User: What surface does this antibody Fv cover on its target, a BMC domain-containing protein from a Tectomicrobia bacterium?

Target: MPQISLGLVEVRSYVALIEAIDAMLKAANVKIIQYEKVGGGLVSVCISGDIGAVRVAIEAGQAVASRISEAKSALIANPNQELFPLLNANPSVSTL

Starting design: VH: EVQLVESGGGLVQPGGSLRLSCATSGYTSRILLRHWVRQAPGKGLEWVASINIYNDKTNYNQRFKGRFTISLDKSKRTAYLQMNSLRAEDTAVYYCASSLLFYFDYWGQGTLVTVSS VL: DIQMTQSPSSLSASVGDRVTITCRASQSIDDGFITLVHWYQQKPGKAPKVLISYTSRLQSGVPSRFSGSGSGTDFTLTISSLQPEDFATYYCQHGFFGTFTFGQGTKVEIK

Predicted starting complex, target first:
Amino acid sequence: MPQISLGLVEVRSYVALIEAIDAMLKAANVKIIQYEKVGGGLVSVCISGDIGAVRVAIEAGQAVASRISEAKSALIANPNQELFPLLNANPSVSTL
Amino acid sequence: EVQLVESGGGLVQPGGSLRLSCATSGYTSRILLRHWVRQAPGKGLEWVASINIYNDKTNYNQRFKGRFTISLDKSKRTAYLQMNSLRAEDTAVYYCASSLLFYFDYWGQGTLVTVSS
Amino acid sequence: DIQMTQSPSSLSASVGDRVTITCRASQSIDDGFITLVHWYQQKPGKAPKVLISYTSRLQSGVPSRFSGSGSGTDFTLTISSLQPEDFATYYCQHGFFGTFTFGQGTKVEIK
Repeated sequence: MPQISLGLVEVRSYVALIEAIDAMLKAANVKIIQYEKVGGGLVSVCISGDIGAVRVAIEAGQAVASRISEAKSALIANPNQELFPLLNANPSVSTL
Repeated sequence: EVQLVESGGGLVQPGGSLRLSCATSGYTSRILLRHWVRQAPGKGLEWVASINIYNDKTNYNQRFKGRFTISLDKSKRTAYLQMNSLRAEDTAVYYCASSLLFYFDYWGQGTLVTVSS
Repeated sequence: DIQMTQSPSSLSASVGDRVTITCRASQSIDDGFITLVHWYQQKPGKAPKVLISYTSRLQSGVPSRFSGSGSGTDFTLTISSLQPEDFATYYCQHGFFGTFTFGQGTKVEIK
């Protein structure tokens, strides 16, 4: 069974979001699967990949973003498939 | 290398319908959105619609008021633009484009749609 | 939605001239709006090509005579020494969480 993990990074500035995304893509083999405004001045990005790649990516992204604004990250190591619709994410995504 | 190829353009009468296709080949982790962008003859670029290739969330330019629908067939790696109730002002070259974030990285060559009686 | 207004709509210039094209946003978005303006070149019969992303980040393979800057609501594309191959139409573009807007375009013609 492929091990698909999700990573989340939340920040308070679009510059911080852009810099976090760049750092994450450079740090590991991950995909950006969405980004959105989450309210209260927060913006977020969700990534997918294997657990090791996601962990490395969100650590790099949070570190870079923290220089610009508050940044938080979270790892969902083995998400329940029912979680993907709640996150506006589709687990069968590699064909495009 | 990522390539986008549009097809399905042609001549259609006002009030008619047409479906455009955008086939994708190649791979990159730097694509999140597929878009349609149009350009009327001698005019500027106008964004039409976008779809997230992972969660199917769509966004539309309100100017088209639900006449156009973007969709995906993931098994064929193909995005579509269904255009209904076409008007002469919809005459344009329709480009398929893709983006990771806020600007368009990859573009197709475009397909011409002509709406004329 | 943010409207992007370019000026001039067209210009004529000689090879070697410095050319400046401006793009004005209808409103400022507080925390990063100034980084979300991008510039494209389009030659006749071709698809657009991104030159500059995020106000000032030059894309790979784009000559260094192209530069971008901006603050507040005002953004510029500068060609420091116009070359014959720069004859084209230039667009600014703003993108923001599912909404994308182009300026009207600036046609650059060589005298």

Advisor: It covers a helix, roughly target Tyr14 to Leu25, and a strand, Lys31 to Lys37, with outlying contacts near the C-terminus. VH lies mainly along the strand, while VL meets the helix and the strand's end. All structures and binding effects here are computed rather than measured, and may be mistaken. Numbering is sequential along each chain.

User: Does replacing VH tyrosine 54 with leucine compromise recognition of the target?

Advisor: Yes, predicted recognition is severely compromised. In CDR-H2, the tyrosine rests against target Lys31 and Ile33, and with leucine the variant has no reliable placement. Leucine is hydrophobic too, but probably cannot cover this stretch of strand as a flat ring does. The starting design remains the baseline, meaning the best design so far.

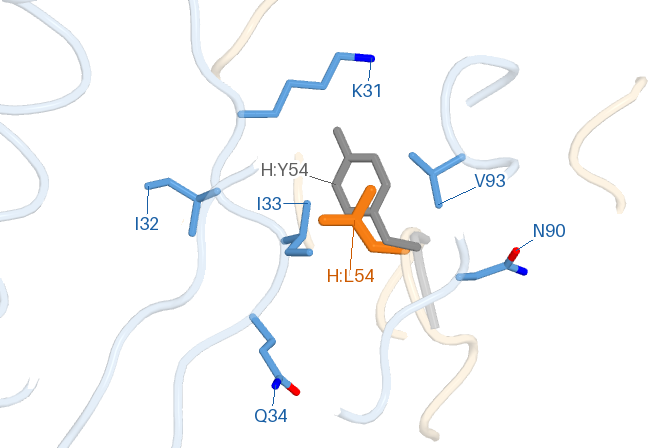
VH tyrosine 54 (gray) to leucine (orange), overlaid on the baseline pose, with target residues including Lys31 and Ile33 in blue. The close-ups each come from a single predicted structure, whose polar contacts are dashed; the discussion ignores those that don't recur across predictions.

User: Does binding survive VL phenylalanine 96 to methionine intact?

Advisor: No, it is predicted to weaken. This CDR-L3 ring lies against target Tyr14 and Lys37, and methionine leaves the binding mode uncertain. A flexible chain may fit these neighbors less well than a rigid ring. Phenylalanine stays.

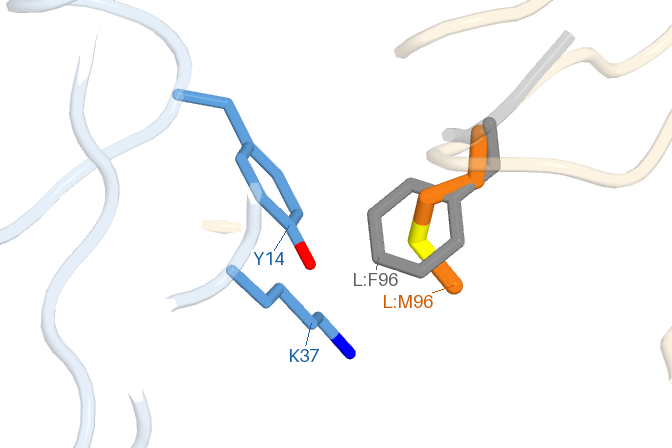
VL phenylalanine 96 to methionine, beside target Tyr14 and Lys37.

User: Can you tell me whether VH leucine 32 to glycine improves or worsens binding?

Advisor: It greatly worsens predicted binding. The CDR-H1 leucine nestles against target Ile32, Ile33 and Tyr35, whereas the variant finds no convincing pose. Glycine removes the side chain and loosens the backbone, and either could undermine the fit to this hydrophobic patch.

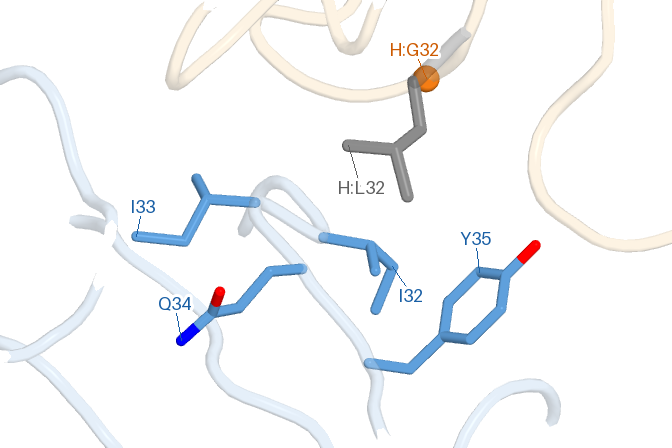
VH leucine 32 to glycine, overlaid on the baseline pose, with target Ile32 through Tyr35.

User: Does VH asparagine 55 to glycine bring about stronger binding than the baseline's?

Advisor: No, modelled binding weakens sharply. From CDR-H2, the asparagine hydrogen-bonds to target Gln34 and touches Asn88. Glycine has no amide side chain to offer, which may be why the variant cannot be placed with confidence.

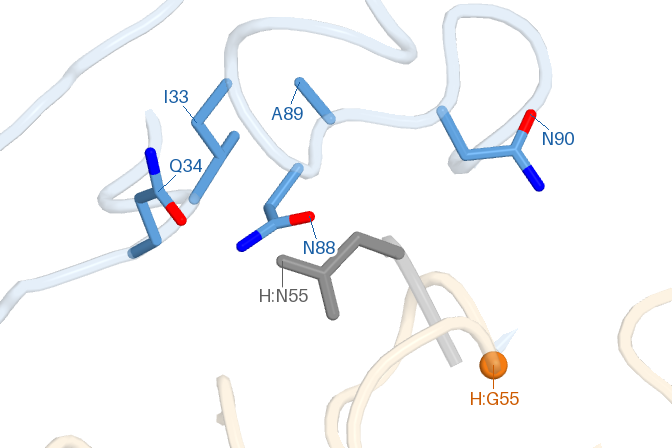
VH asparagine 55 to glycine, overlaid on the baseline pose, near target Gln34 and Asn88.

User: Does VH phenylalanine 102 to isoleucine compromise recognition?

Advisor: Yes, recognition is expected to suffer. The CDR-H3 phenylalanine leans on target Tyr35, and no dependable pose emerges with isoleucine. A shorter, branched side chain plausibly makes a poor substitute for contact between aromatic rings.

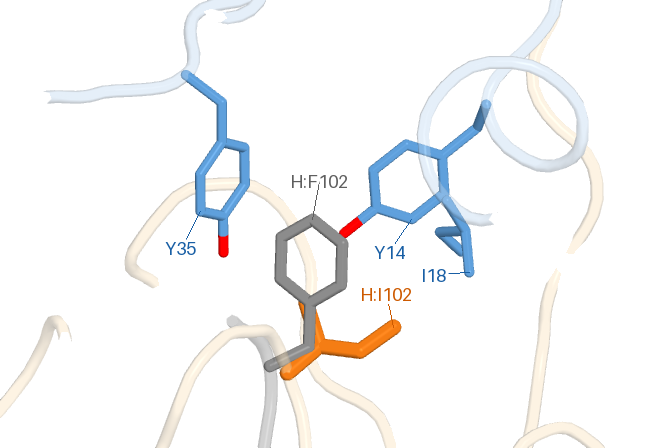
VH phenylalanine 102 to isoleucine, with target Tyr14, Ile18 and Tyr35.

User: Does binding survive VL phenylalanine 97 to isoleucine intact?

Advisor: No, the prediction is much weaker binding. This CDR-L3 ring spans Tyr14 on the target's helix and Tyr35, Glu36 and Lys37 on its strand. The variant's position is unresolved, perhaps because isoleucine lacks the breadth to bridge them. The baseline is still the starting design.

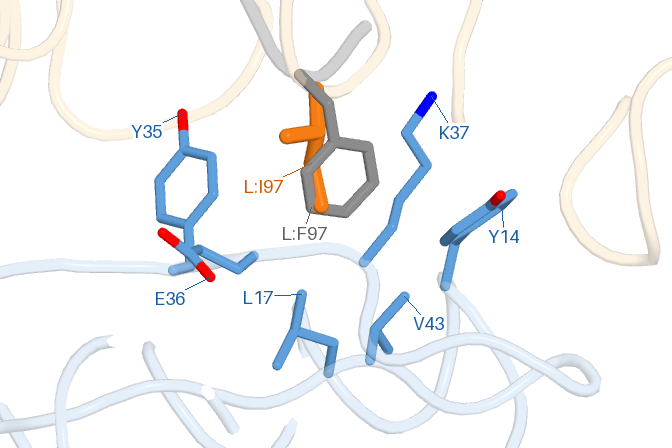
VL phenylalanine 97 to isoleucine, among target Tyr14, Tyr35, Glu36 and Lys37.

User: Does VL phenylalanine 33 to histidine improve or worsen binding?

Advisor: It improves predicted binding. The CDR-L1 phenylalanine has no consistent contact with the target, and histidine only grazes target Tyr14. A smaller, more polar ring may suit the interface's edge, but so light a touch hardly explains the gain. This variant becomes the baseline.

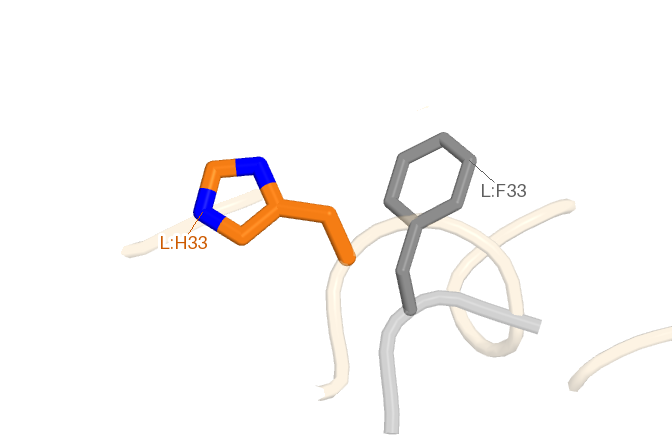
VL phenylalanine 33 to histidine, with no target residue near enough to be drawn.

User: Does VL phenylalanine 96 to isoleucine give stronger binding than this baseline?

Advisor: No, computed binding weakens. Isoleucine keeps the contact with target Tyr14 but loses Lys37, and the pose shifts. VL Ile34 now meets target Val15, while VH Arg30 loses the baseline's salt bridge to target Asp22 and VH Leu101 leaves target Ile18. The ring may help orient the whole Fv, and it stays.

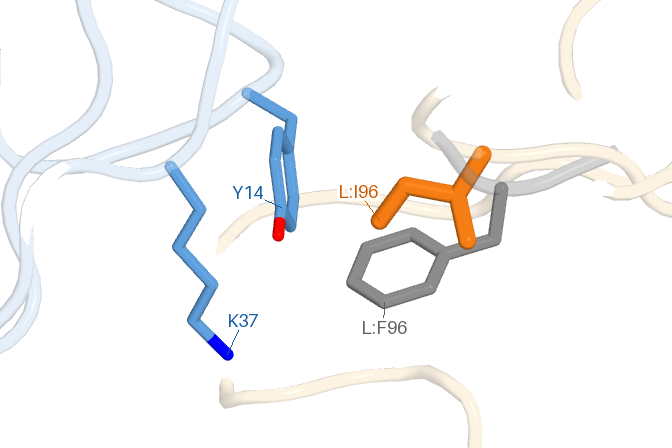
VL phenylalanine 96 to isoleucine, beside target Tyr14 and Lys37.

User: Does VH arginine 30 to asparagine compromise recognition?

Advisor: Yes, heavily, according to the prediction. In CDR-H1, the arginine pairs with target Asp22 and lies against Leu25. Asparagine, which yields no trustworthy pose, is short and neutral, so it probably cannot serve both the acidic and the hydrophobic neighbor.

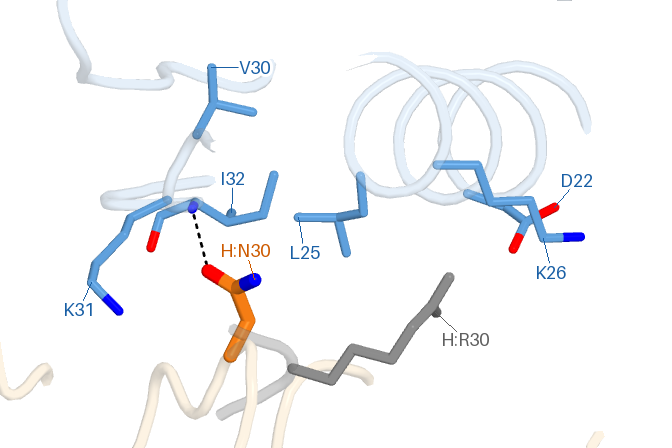
VH arginine 30 to asparagine, near target Asp22 and Leu25.

User: Does binding come through VH arginine 34 to lysine intact?

Advisor: No, it is expected to weaken. Neither residue touches the target steadily from this CDR-H1 position. Elsewhere, VL Ile34 gains contact with target Val15, and the salt bridge from VH Arg30 to target Asp22 disappears. Since charge is conserved, the arginine's shape may support the loop indirectly.

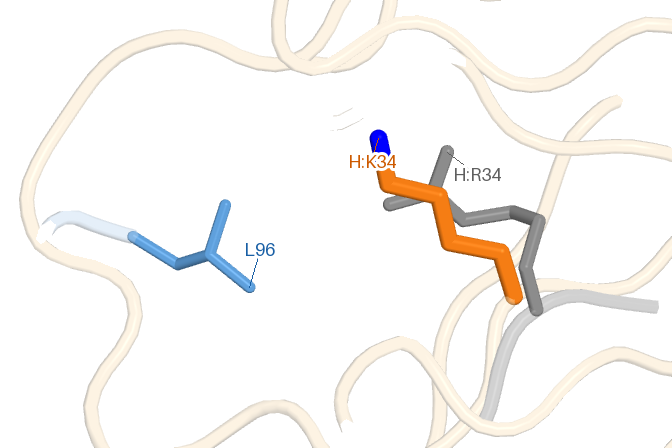
VH arginine 34 to lysine, with target Leu96.

User: Can you tell me whether VH isoleucine 53 to asparagine helps or harms binding?

Advisor: It does great harm to modelled binding. The CDR-H2 isoleucine touches Leu96, the target's last residue, and the variant has no well-defined placement. A polar amide may spoil that hydrophobic contact or the loop's own packing.

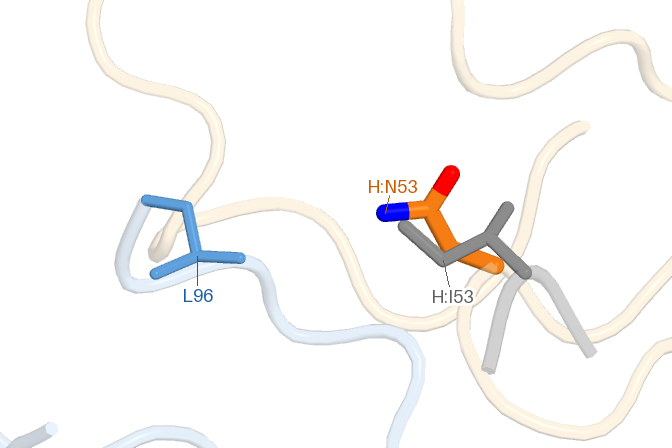
VH isoleucine 53 to asparagine, beside target Leu96.

User: Does VH leucine 32 to valine bring about stronger binding than the baseline's?

Advisor: No, predicted binding falls steeply. Leucine covers the target's strand from Ile32 through Tyr35, while valine gives no credible pose. With glycine also faring poorly, this position seems to need leucine's reach as well as its hydrophobicity.

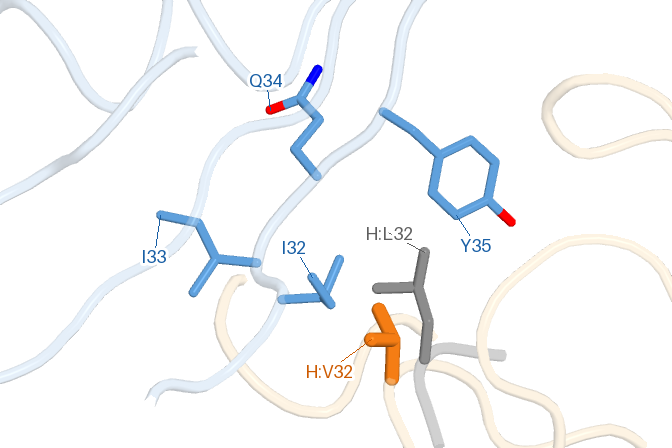
VH leucine 32 to valine, with target Ile32 through Tyr35.

User: Do VH arginine 30 to aspartate and VH leucine 101 to isoleucine together compromise recognition?

Advisor: Yes, computed recognition is far poorer. In the baseline, the arginine engages target Asp22 and Leu25, while the CDR-H3 leucine contacts target Ile18, Ile21 and Tyr35 and bonds to that tyrosine through its own backbone. The variant cannot be positioned reliably. Aspartate might repel Asp22, and isoleucine's branching might distort the fit, but their effects cannot be separated. Neither is kept.

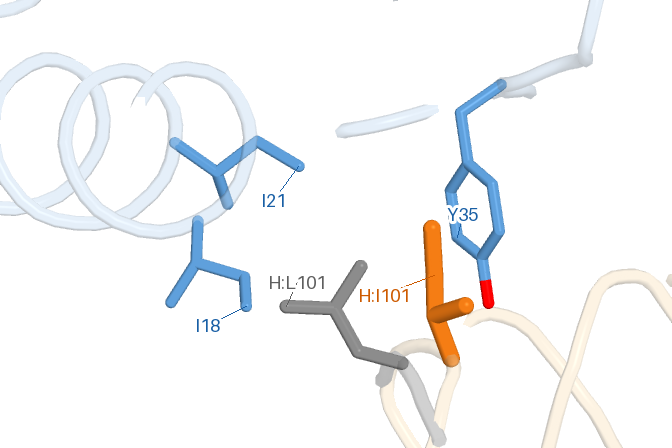
VH leucine 101 to isoleucine, overlaid on the baseline pose, with target Ile18, Ile21 and Tyr35.

User: Does binding survive VH aspartate 56 to glycine together with VL isoleucine 34 to proline?

Advisor: Yes, and it is predicted to improve. VH position 56, in CDR-H2, makes no lasting target contact before or after. Nor does the CDR-L1 isoleucine, but proline sits against target Tyr14 and Val15, and its backbone hydrogen-bonds to Tyr14. VL His33 now touches target Ser13 and bonds to the Tyr14 backbone, and VH Phe102 also reaches Tyr14, although VH Arg30 loses its bridge to target Asp22.

Proline may stiffen the loop in a shape that suits the start of the helix, though neither replacement is tested alone. Both enter the baseline.

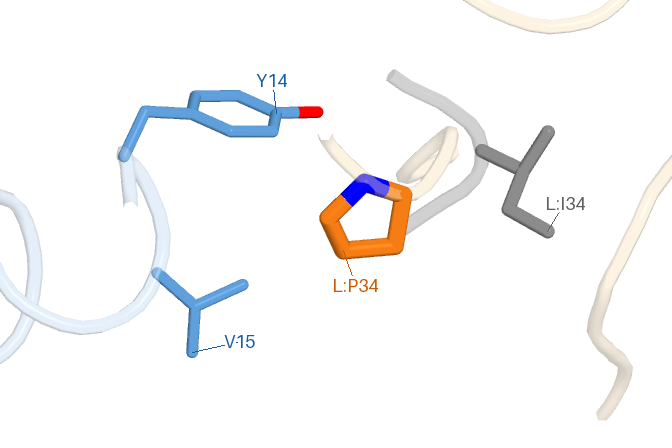
VL isoleucine 34 to proline, with the earlier binder overlaid on the new pose, beside target Tyr14 and Val15.

User: On this baseline, does VL phenylalanine 96 to isoleucine improve or worsen binding?

Advisor: It worsens predicted binding by a wide margin. Isoleucine again holds target Tyr14 and releases Lys37. VL Asp31 picks up that lysine with packing and a salt bridge, but VL Pro34 loses its packing against target Tyr14 and Val15, and VH Tyr54 leaves target Lys31. The new charge pair apparently cannot compensate, and phenylalanine stays.

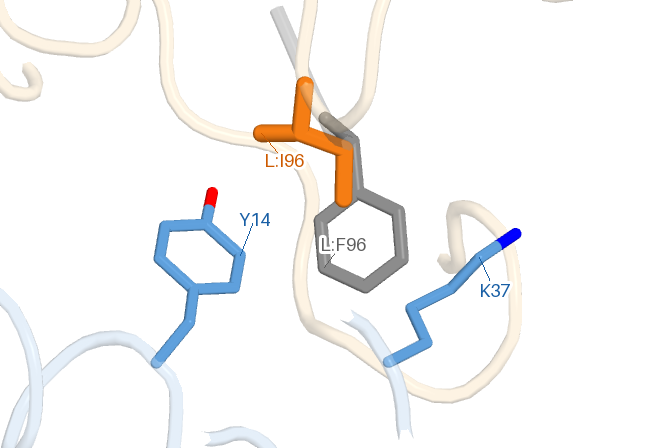
VL phenylalanine 96 to isoleucine, with target Tyr14 and Lys37.

User: Does VL phenylalanine 97 to valine produce stronger binding than the baseline's?

Advisor: No, much weaker binding is expected. The ring here touches target Tyr14, Tyr35, Glu36, Lys37 and Val43, and valine leaves the pose in doubt. Like isoleucine, it is probably too small to fill the space between helix and strand.

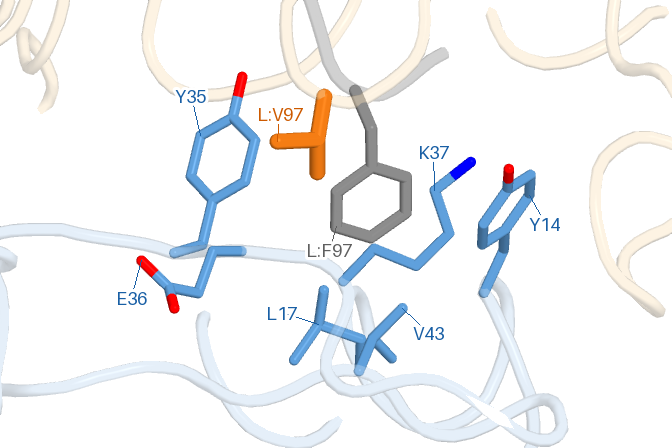
VL phenylalanine 97 to valine, among target Tyr14, Tyr35, Lys37 and Val43.

User: Does VL threonine 35 to methionine compromise recognition?

Advisor: No, predicted recognition improves. Both residues merely brush target Tyr14 from CDR-L1, so the contacts do not explain the difference. Methionine joins the baseline.

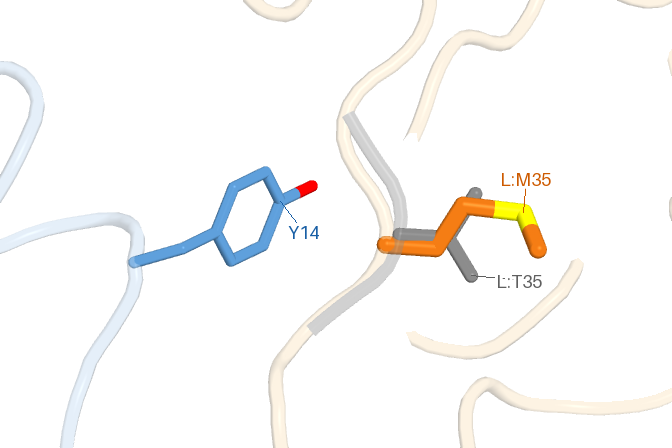
VL threonine 35 to methionine, near target Tyr14.

User: Does binding survive VH serine 29 to glutamine intact?

Advisor: Yes, and modelled binding improves. The CDR-H1 serine only skims target Val30, Lys31 and Ile32. Glutamine rests on target Leu25 and hydrogen-bonds to the backbone of Ala28 and Val30, its length presumably carrying the amide to the loop between helix and strand. VH Arg30 also regains its salt bridge to target Asp22, and VH Asn55 its hydrogen bond to target Gln34. The replacement is kept.

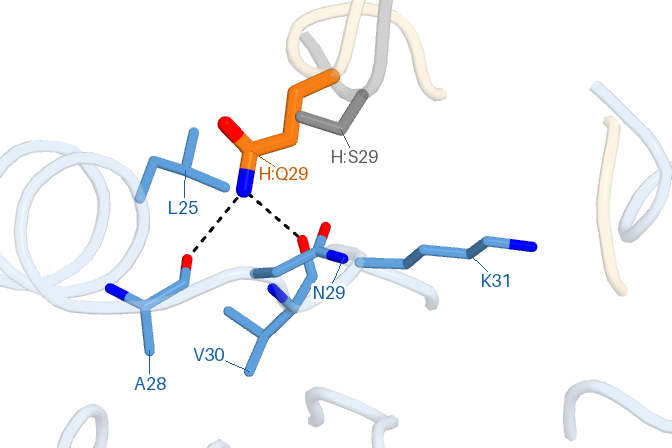
VH serine 29 to glutamine, with target Leu25, Ala28 and Val30.

User: Which design comes out best overall?

Advisor: The one carrying Gln29 and Gly56 in VH and His33, Pro34 and Met35 in VL. It is predicted to bind far better than the starting design, with a confidently modelled interface.

Final design: VH: EVQLVESGGGLVQPGGSLRLSCATSGYTQRILLRHWVRQAPGKGLEWVASINIYNGKTNYNQRFKGRFTISLDKSKRTAYLQMNSLRAEDTAVYYCASSLLFYFDYWGQGTLVTVSS VL: DIQMTQSPSSLSASVGDRVTITCRASQSIDDGHPMLVHWYQQKPGKAPKVLISYTSRLQSGVPSRFSGSGSGTDFTLTISSLQPEDFATYYCQHGFFGTFTFGQGTKVEIK

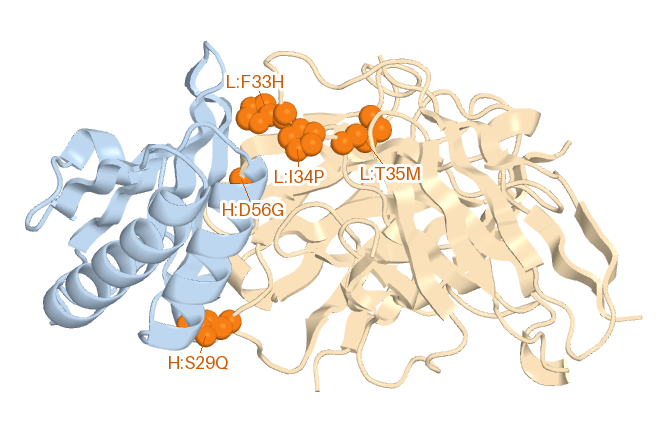
The whole final complex, with the target pale blue, the binder pale orange and side chains that differ from the start as orange spheres.

User: What does this target want from a binder?

Advisor: The predictions favor broad hydrophobic cover of its helix and strand. That means aromatic rings at VL 96, VL 97 and VH 102 around target Tyr14, Tyr35 and Lys37, with VH Tyr54 and a full-length leucine at VH 32 along the strand. VH Leu101 links helix and strand, though its contribution is never isolated.

Around that core, they favor polar groups that reach a partner: glutamine at VH 29 for the target's loop backbone, asparagine at VH 55 for target Gln34, and arginine at VH 30 beside target Leu25 and Asp22, although one variant improves while losing that salt bridge. In CDR-L1, histidine at VL 33 and proline at VL 34 appear to suit the surface around target Tyr14, with the proline judged only alongside VH Gly56.

They argue against trading the core rings for aliphatic side chains, shortening VH Leu32, Arg30 or Asn55, or putting a polar amide at VH 53. They also prefer VH Arg34 and VL Met35 despite little direct contact, so a replacement just outside the interface should not be assumed neutral.